# Worked problems on a nanobody against YtxJ

The surface at issue is a patch on YtxJ, the bacillithiol system redox-active protein from Crocinitomicaceae. It combines a greasy area, a basic area and several small polar residues. The binder is a nanobody, which covers the patch with its three binding loops (CDR1, CDR2 and CDR3) and some framework.

No one has measured affinities for these designs: structures and outcomes alike are computed predictions.

Target sequence: MGLFSYGKSNSKKLDWIEISSIEELDQAIEKSMDEPSIFFKHSTRCSISSMALNRFESDWGEDCQGNLYFIDLIKNRDVSNALADKANVHHQSPQVIVLKSKERVFNASHSAISATEIFEKIN

Starting binder sequence: QVQLQESGGGLVQPGGSLRLSCAASGSIGSEYDMGWYRQAPGKQREPVAISFSSGTLDYAEPVKGRFTISRDNAQNKVYLQMNSLKPEDTAVYYCWLFDLEVEEESWGQGTQVTVSS

Modelled complex:
Amino acid sequence: MGLFSYGKSNSKKLDWIEISSIEELDQAIEKSMDEPSIFFKHSTRCSISSMALNRFESDWGEDCQGNLYFIDLIKNRDVSNALADKANVHHQSPQVIVLKSKERVFNASHSAISATEIFEKIN
Amino acid sequence: QVQLQESGGGLVQPGGSLRLSCAASGSIGSEYDMGWYRQAPGKQREPVAISFSSGTLDYAEPVKGRFTISRDNAQNKVYLQMNSLKPEDTAVYYCWLFDLEVEEESWGQGTQVTVSS
Repeated sequence: MGLFSYGKSNSKKLDWIEISSIEELDQAIEKSMDEPSIFFKHSTRCSISSMALNRFESDWGEDCQGNLYFIDLIKNRDVSNALADKANVHHQSPQVIVLKSKERVFNASHSAISATEIFEKIN
Repeated sequence: QVQLQESGGGLVQPGGSLRLSCAASGSIGSEYDMGWYRQAPGKQREPVAISFSSGTLDYAEPVKGRFTISRDNAQNKVYLQMNSLKPEDTAVYYCWLFDLEVEEESWGQGTQVTVSS
């Protein structure tokens, strides 16, 4: 099922922790030693990114472990580039990267972004 | 700045086919997504088919199996082969490009597709 297969999604507001500096990124990476760190890279100028974010928010379960981090790709490009380097993942927009114990255990972009799949990977 | 020029729209009977083309020119980054959106009268513009820089293709559910997107990277062109056209496909089709380096969208002026008896 691709990004374009859902109609009007039931958009939920999740408890996103916005990362706006390299220092905050490093802290979020360090916290992956305790619980998974899930980074959602989002471009506010990209219609595809908006649809992927809406789908992710609709599918994310209340019982899911991990910290949800949000990176604005327009405002904080340096953070996005640093994460790509640290996680050894080529940048895409939108993109999700999941770290456990500072190691990348999952990444997906565009229509492959699946809250259900991430939930299964971290549990 | 990126300029997008669409072509290939027109009037076709239900069940017919059309092939849309879009050529990109100007200051295009090394990584970009390209594709097609459409807007029917009184409706919001919606994505139809996207060819991502990663090689991934994605299609709107109503067009899966009927439309095929392809790219010619040497000419910076994207194509949409539209088969088994239905009246519901009637819309202005817009070429779309997203430059990953600057995170900016670019739009063509649109080409009309009309599916009618």

Numbering runs sequentially along each chain, not by an antibody scheme. On the target, L3, F4, I48 and M51 are greasy, R45 and R77 are basic, and S43, S47, H91, Q92, S93, H110 and S111 are polar. The starting design is the first current lead, and each design below is compared with the lead at that point.

## 1. E101W with E104Q

Problem: Both replacements fall in the binder's CDR3. I'm tempted to drop the pair from the panel. Would that mean missing a better binder?

Solution: No, drop it; binding is predicted to decline, and the lead stays. In the lead, binder E104 forms a salt bridge with target R45, while the backbone of E101 hydrogen-bonds to target R77. The variant has no reliable model. Glutamine carries no charge, so losing the salt bridge may contribute, but the two edits can't be separated.

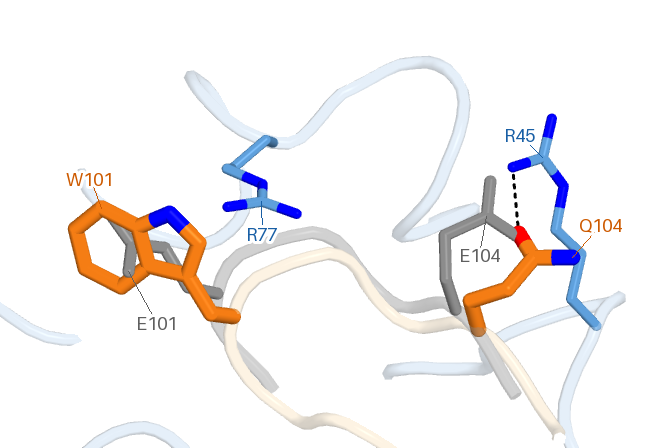
Close-up of E104Q and E101W with target residues R45 and R77; old side chains are gray, new ones orange and target residues blue. Here and below, any dashes link polar atoms that lie close in one sampled model; only those that persist from model to model count as bonds in the text.

## 2. F52V with E105Q

Problem: Suppose F52V in CDR2 and E105Q in CDR3 were introduced into the binder together. What would happen to its binding?

Solution: It would probably weaken, so the lead stays. Binder F52 lies against target I48 and H110; E105 contacts target R45 and hydrogen-bonds to S47. Valine is smaller than phenylalanine and glutamine lacks glutamate's charge, so either change could plausibly cost something. The new contacts can't be read with confidence.

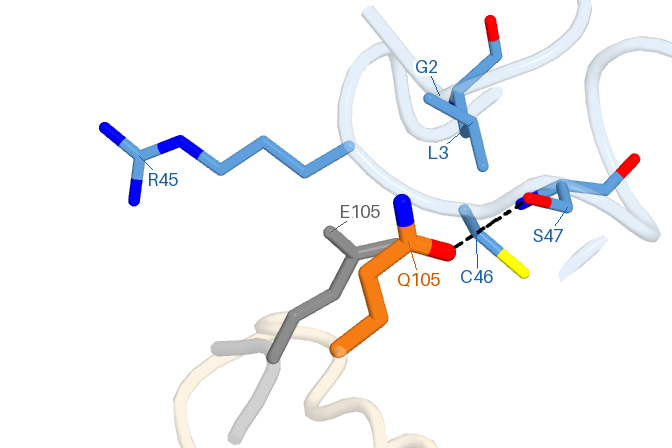
Close-up of E105Q with target residues G2, L3, R45, C46 and S47.

## 3. D58Y with E105N

Problem: Tell me plainly whether D58Y in CDR2, joined by E105N in CDR3, helps or harms the binder's binding.

Solution: Neither, really, by prediction; the lead stays. Binder D58 touches target G2 and hydrogen-bonds to S111. Y58 instead rests on target I48 and M51, while N105 keeps only a hydrogen bond to the backbone of R45. Nearby, binder P47 gains I48 and W96 loses it. The likely reading is that greasy contact gained offsets polar contact lost.

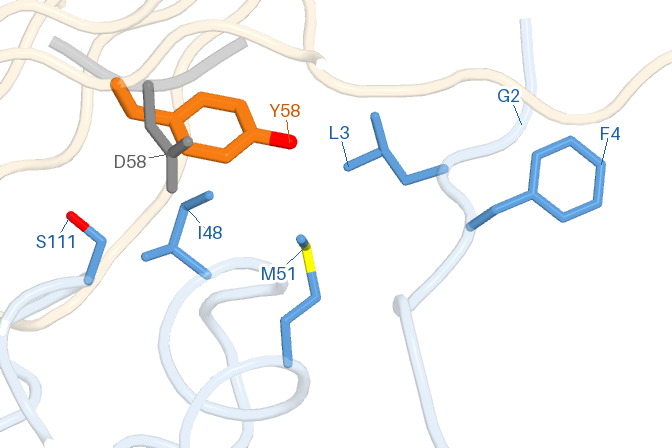
Close-up of D58Y with target residues G2, L3, F4, I48, M51 and S111.

## 4. F52A

Problem: Here CDR2 changes at a single position. Say what F52A does to the interaction with the target.

Solution: It is predicted to loosen the interaction, and the lead stays. Phenylalanine at 52 covers target I48 and H110. Alanine is far smaller, so it presumably leaves much of that contact unfilled, though its own pose is uncertain. With no second edit, the loss belongs to this replacement.

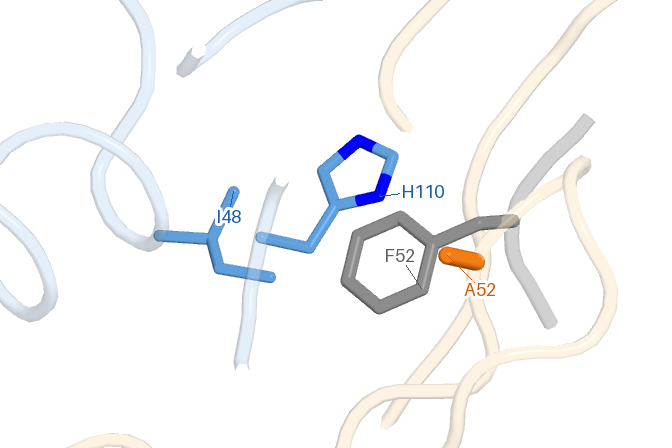
Close-up of F52A with target residues I48 and H110.

## 5. V102I with E103W

Problem: These are neighbors in CDR3. I'm tempted to drop the pair from the panel. Would that mean missing a better binder?

Solution: No, drop it; the computed binding declines, and the lead stays. Binder V102 only grazes target R45 and R77, whereas E103 lies on L73 and hydrogen-bonds to H91 and S93. Tryptophan has no acid group to replace glutamate's, which may explain the loss. No dependable model shows what the new side chains touch.

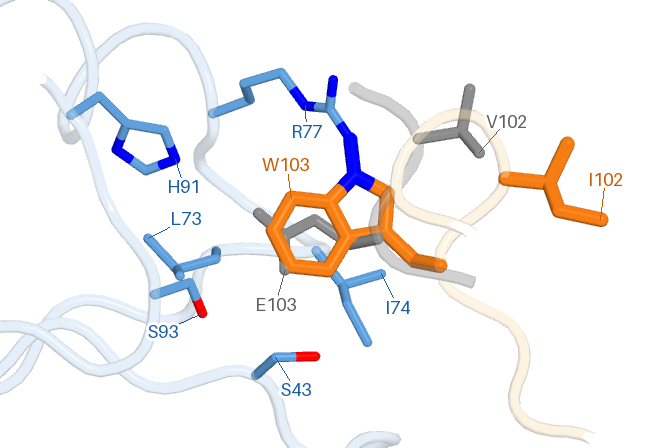
Close-up of E103W and V102I with target residues S43, L73, I74, R77, H91 and S93.

## 6. F98Y with E103L

Problem: Suppose F98Y and E103L, both in CDR3, were introduced into the binder. What would happen to its binding?

Solution: It would probably weaken, so the lead stays. Binder F98 sits against target C46, and tyrosine keeps the aromatic ring. Leucine at 103, however, cannot hydrogen-bond through its side chain as E103 does to target H91 and S93. That makes E103L the likelier culprit, but this pair alone does not prove it.

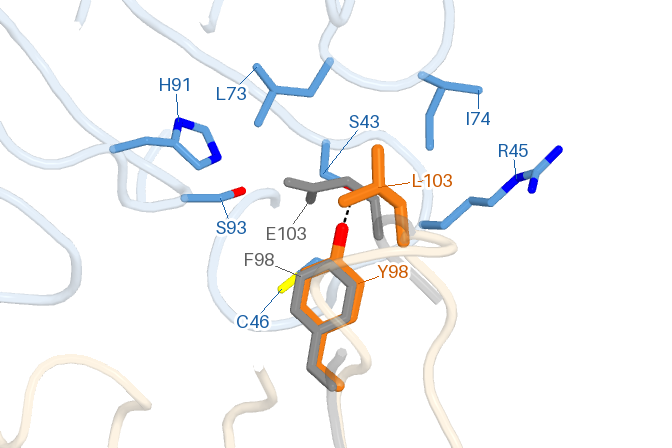
Close-up of E103L and F98Y with target residues S43, R45, C46, L73, I74, H91 and S93.

## 7. F98W with E103N

Problem: The same two CDR3 positions change again. Tell me plainly whether F98W with E103N helps or harms the binder's binding.

Solution: It harms, according to the prediction, and the lead stays. Tryptophan is larger than the phenylalanine that meets target C46; asparagine is shorter than glutamate and uncharged, where E103 reaches target L73, H91 and S93. Either size or lost charge might matter, and the uncertain pose does not say which.

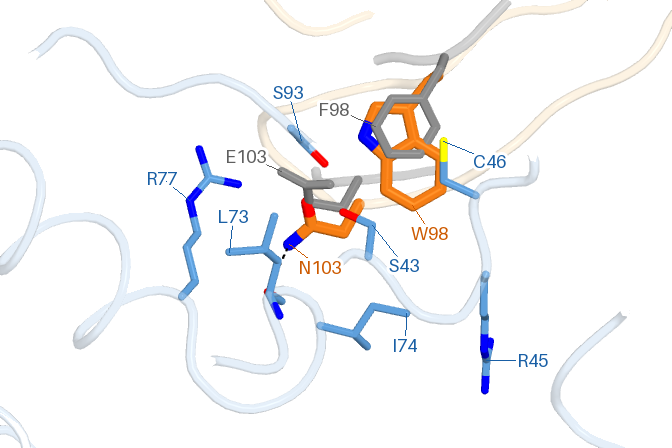
Close-up of E103N and F98W with target residues S43, R45, C46, L73, I74, R77 and S93.

## 8. I50F with D58G

Problem: Both replacements are in CDR2. Say what I50F with D58G does to the interaction with the target.

Solution: It is expected to loosen the interaction, and the lead stays. Binder I50 lies on target I48, and D58 hydrogen-bonds to S111. Glycine has no side chain to make that bond, a plausible part of the loss. Whether the bulkier F50 also hurts remains open.

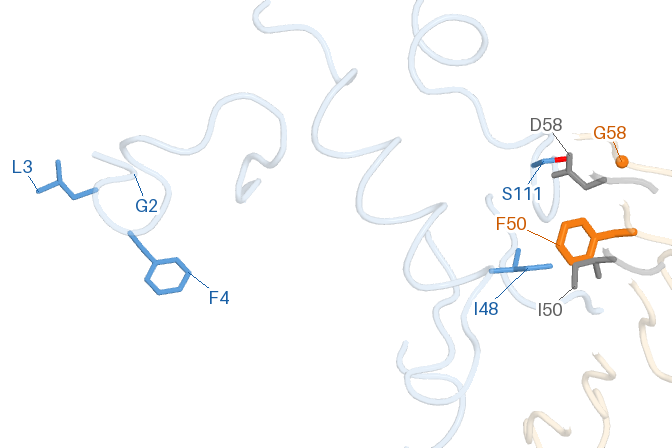
Close-up of I50F and D58G with target residues G2, L3, F4, I48 and S111.

## 9. E104D

Problem: This CDR3 replacement swaps one acid for a shorter one. I'm tempted to drop E104D from the panel. Would that mean missing a better binder?

Solution: Yes, keep it; it is predicted to bind better, and it becomes the current lead. Before and after, the binder's residue 104 contacts target R45 and forms a salt bridge with it. The listed contacts therefore don't explain the gain; they show only that the shorter acid keeps the charge pairing.

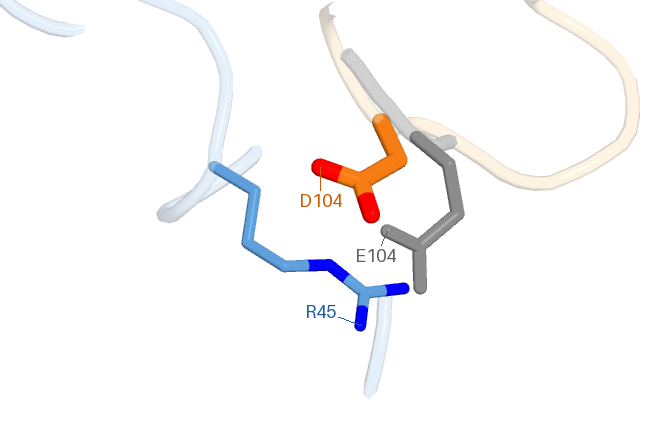
Close-up of E104D with target residue R45.

## 10. F98Q

Problem: The lead now carries D104. Suppose F98Q, in CDR3, were introduced into the binder. What would happen to its binding?

Solution: It would probably weaken, so the D104 lead stays. Binder F98 sits against target C46. Glutamine is polar and has no aromatic ring, so it likely makes a poorer partner there. Its modelled position is not secure, but the edit stands alone, so the loss is its own.

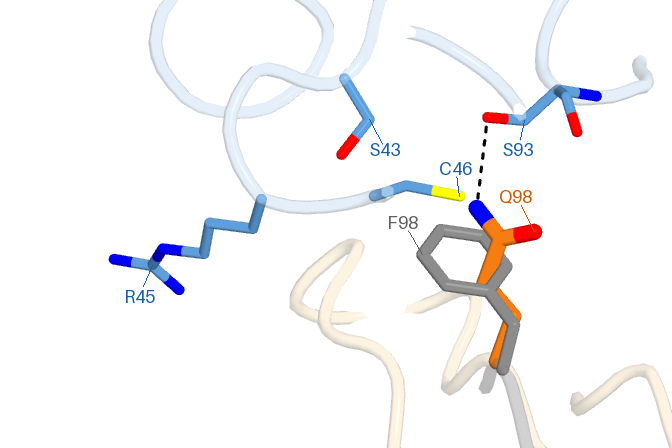
Close-up of F98Q with target residues S43, R45, C46 and S93.

## 11. D33P with T56R

Problem: Tell me plainly whether D33P in CDR1, with T56R in CDR2, helps or harms the binder's binding.

Solution: It harms, by prediction, and the lead stays. Neither original residue does much: binder D33 just reaches target H110, and T56 has no lasting contact. Lost contacts thus offer little explanation. The large, charged arginine may be hard to accommodate, but the pair leaves this unsettled.

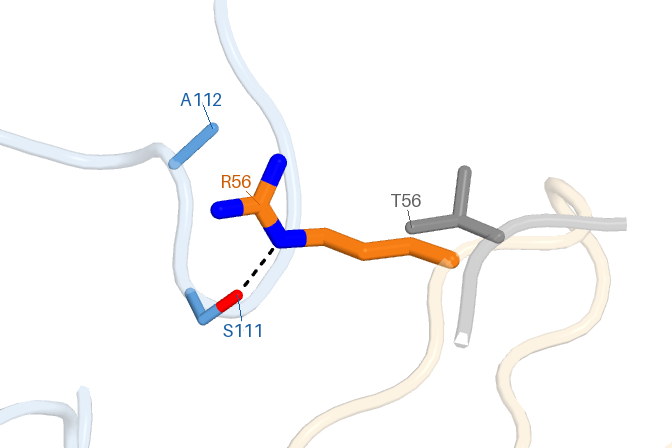
Close-up of T56R with target residues S111 and A112.

## 12. F52I

Problem: CDR2 position 52 returns, alone. Say what F52I does to the interaction with the target.

Solution: It is predicted to loosen the interaction, and the lead stays. Isoleucine is greasy but not aromatic, and it replaces a ring lying on target I48 and H110. Greasiness alone apparently isn't enough here, although the variant's contacts are not confidently known.

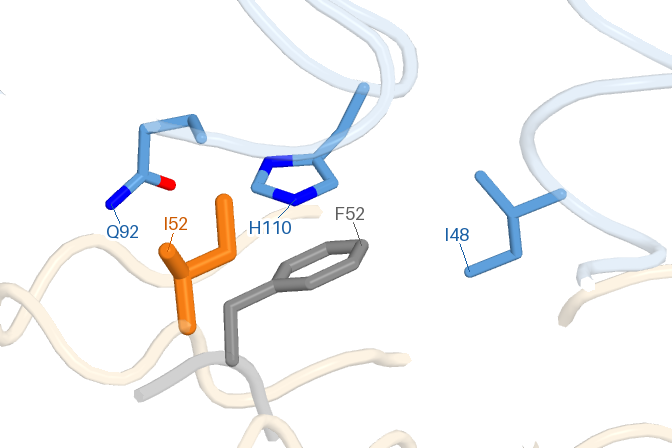
Close-up of F52I with target residues I48, Q92 and H110.

## 13. D104R

Problem: The lead's own CDR3 aspartate is now replaced. I'm tempted to drop D104R from the panel. Would that mean missing a better binder?

Solution: No, drop it; binding is predicted to decline, and the lead stays. Binder D104 forms a salt bridge with target R45. Arginine reverses the charge, setting positive against positive, so repulsion is the likely reason, even without a firm pose.

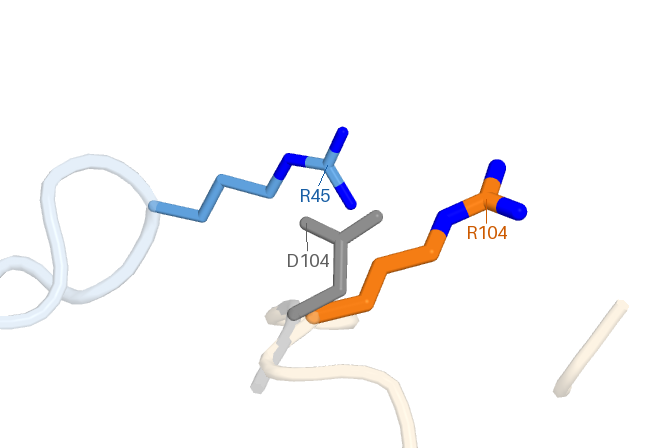
Close-up of D104R with target residue R45.

## 14. F98P with L100N

Problem: Suppose F98P and L100N, both in CDR3, were introduced into the binder. What would happen to its binding?

Solution: It would probably weaken by a large margin, so the lead stays. Binder F98 meets target C46, while L100 lightly touches R77, H91 and Q92. Proline lacks the aromatic ring and asparagine is less greasy than leucine. Both may count, but their shares can't be divided.

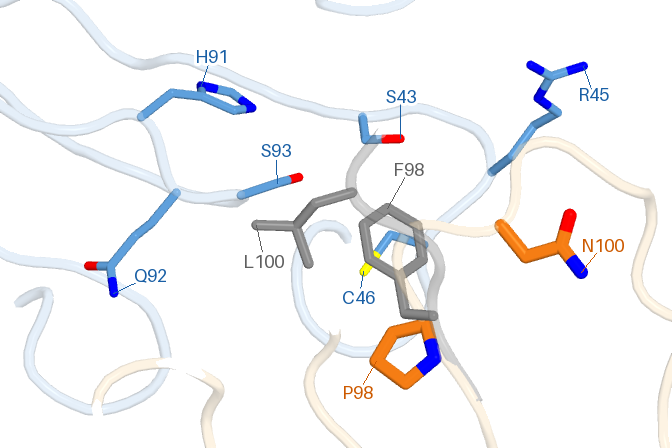
Close-up of L100N and F98P, laid onto the earlier design's pose, with target residues S43, R45, C46, H91, Q92 and S93.

## 15. S54D with D58E

Problem: Tell me plainly whether S54D with D58E, both in CDR2, helps or harms the binder's binding.

Solution: It helps, by prediction, and the pair joins D104 in the new current lead. Binder D54 now rests on target Q92, which S54 only brushed. E58 keeps the hydrogen bond to S111 and adds one to that residue's backbone. Binder E105 also gains contact with R45, C46 and S47. The longer acid at 58 probably reaches more, but credit stays shared.

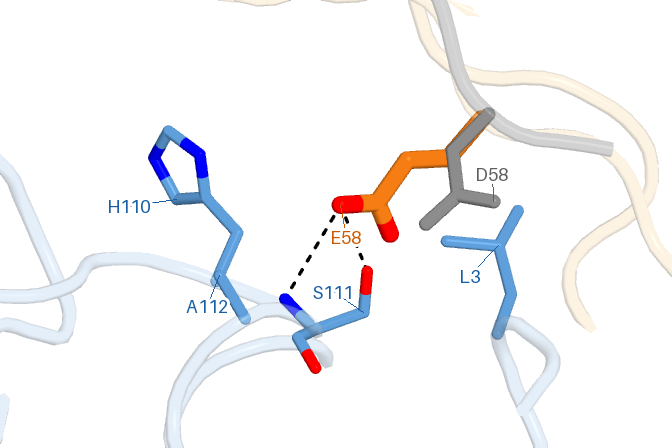
Close-up of D58E with target residues L3, H110, S111 and A112.

## 16. L100S with E103F

Problem: The lead now carries D54, E58 and D104. Say what L100S with E103F, both in CDR3, does to the interaction with the target.

Solution: It is predicted to loosen the interaction severely, and the lead stays. Binder L100 lies on target Q92; E103 hydrogen-bonds to S43, H91 and S93. Serine is smaller than leucine, and phenylalanine's side chain can't form such hydrogen bonds. Those losses plausibly add up, though no trustworthy pose confirms it.

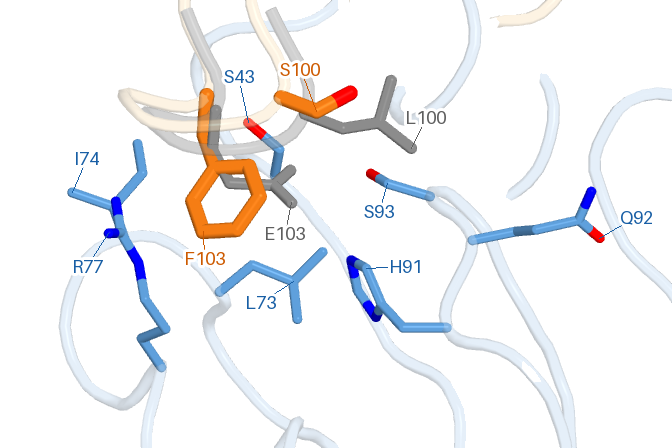
Close-up of E103F and L100S with target residues S43, L73, I74, R77, H91, Q92 and S93.

## 17. T56R

Problem: This CDR2 replacement now appears by itself. I'm tempted to drop T56R from the panel. Would that mean missing a better binder?

Solution: No, drop it; binding is predicted to decline sharply, and the lead stays. Binder R56 merely skims target Q92, S109 and H110. Elsewhere, D104 loses its salt bridge with R45 and E103 its hydrogen bond to S43. The bulky, charged side chain probably disturbs more than it contributes.

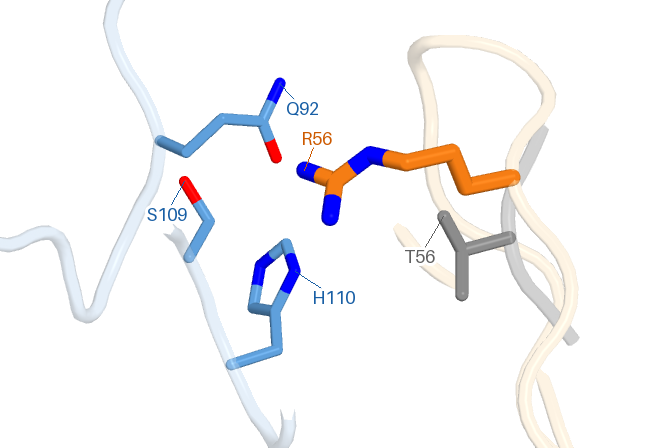
Close-up of T56R with target residues Q92, S109 and H110.

## 18. D33P with F98Y

Problem: Suppose D33P in CDR1 and F98Y in CDR3 were introduced into the binder. What would happen to its binding?

Solution: It would likely improve by a large margin, and the pair enters the lead. Binder P33 now lies on target H110, where D33 had only grazed S93. Y98 keeps contact with C46 and S93 and adds a hydrogen bond to S43. Tyrosine plausibly helps by pairing a ring with a polar group, but the two edits aren't separated. There are costs too: D54 loses its contact with Q92.

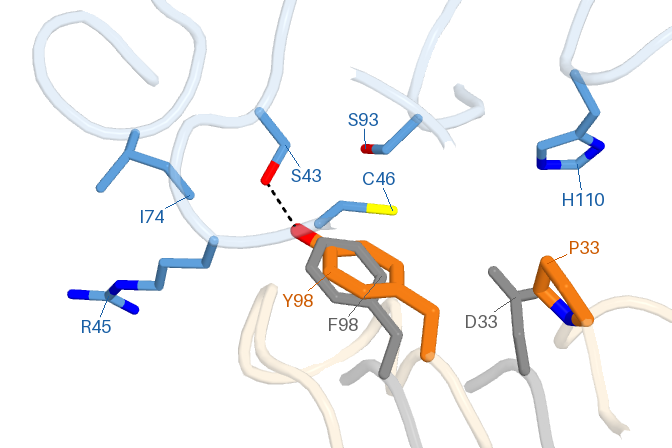
Close-up of F98Y and D33P with target residues S43, R45, C46, I74, S93 and H110.

This last lead is the best design overall, predicted to bind far better than the start. It carries D33P, S54D, D58E, F98Y and E104D.

Final binder sequence: QVQLQESGGGLVQPGGSLRLSCAASGSIGSEYPMGWYRQAPGKQREPVAISFSDGTLEYAEPVKGRFTISRDNAQNKVYLQMNSLKPEDTAVYYCWLYDLEVEDESWGQGTQVTVSS

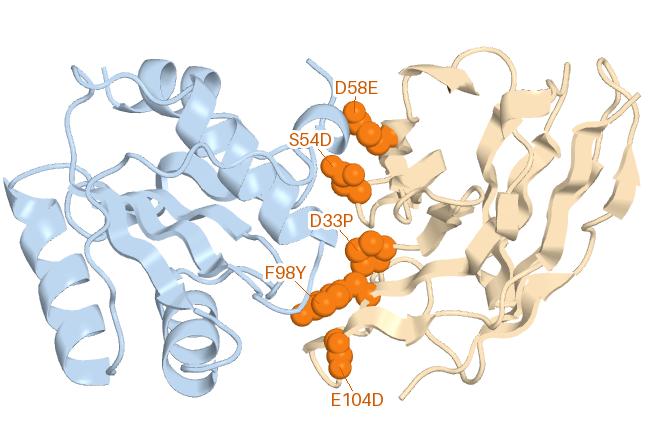
The whole final complex, target pale blue and binder pale orange, with side chains that differ from the start as orange spheres.

## What this target wants from a binder

The predictions favor an aromatic residue at binder position 52, over target I48 and H110: alanine and isoleucine each lose alone. Position 98, beside target C46, also seems to want a ring. Glutamine fails there alone, while tyrosine appears in both a losing pair and the best design, so its partner matters.

At 104, an acid suits target R45. Aspartate is favored over glutamate, and arginine should be avoided. Glutamate at 103 looks valuable near target H91 and S93: every replacement tried lost, though always alongside another edit. Keeping leucine at 100 is sensible on similarly shared evidence.

At 58, glutamate belongs to a winning pair, tyrosine to a neutral one and glycine to a losing one; an acid that reaches S111 is a reasonable choice. Keep 56 small, since arginine is sharply unfavorable alone. Proline at 33 is promising over H110, but only its pairing with Y98 supports it.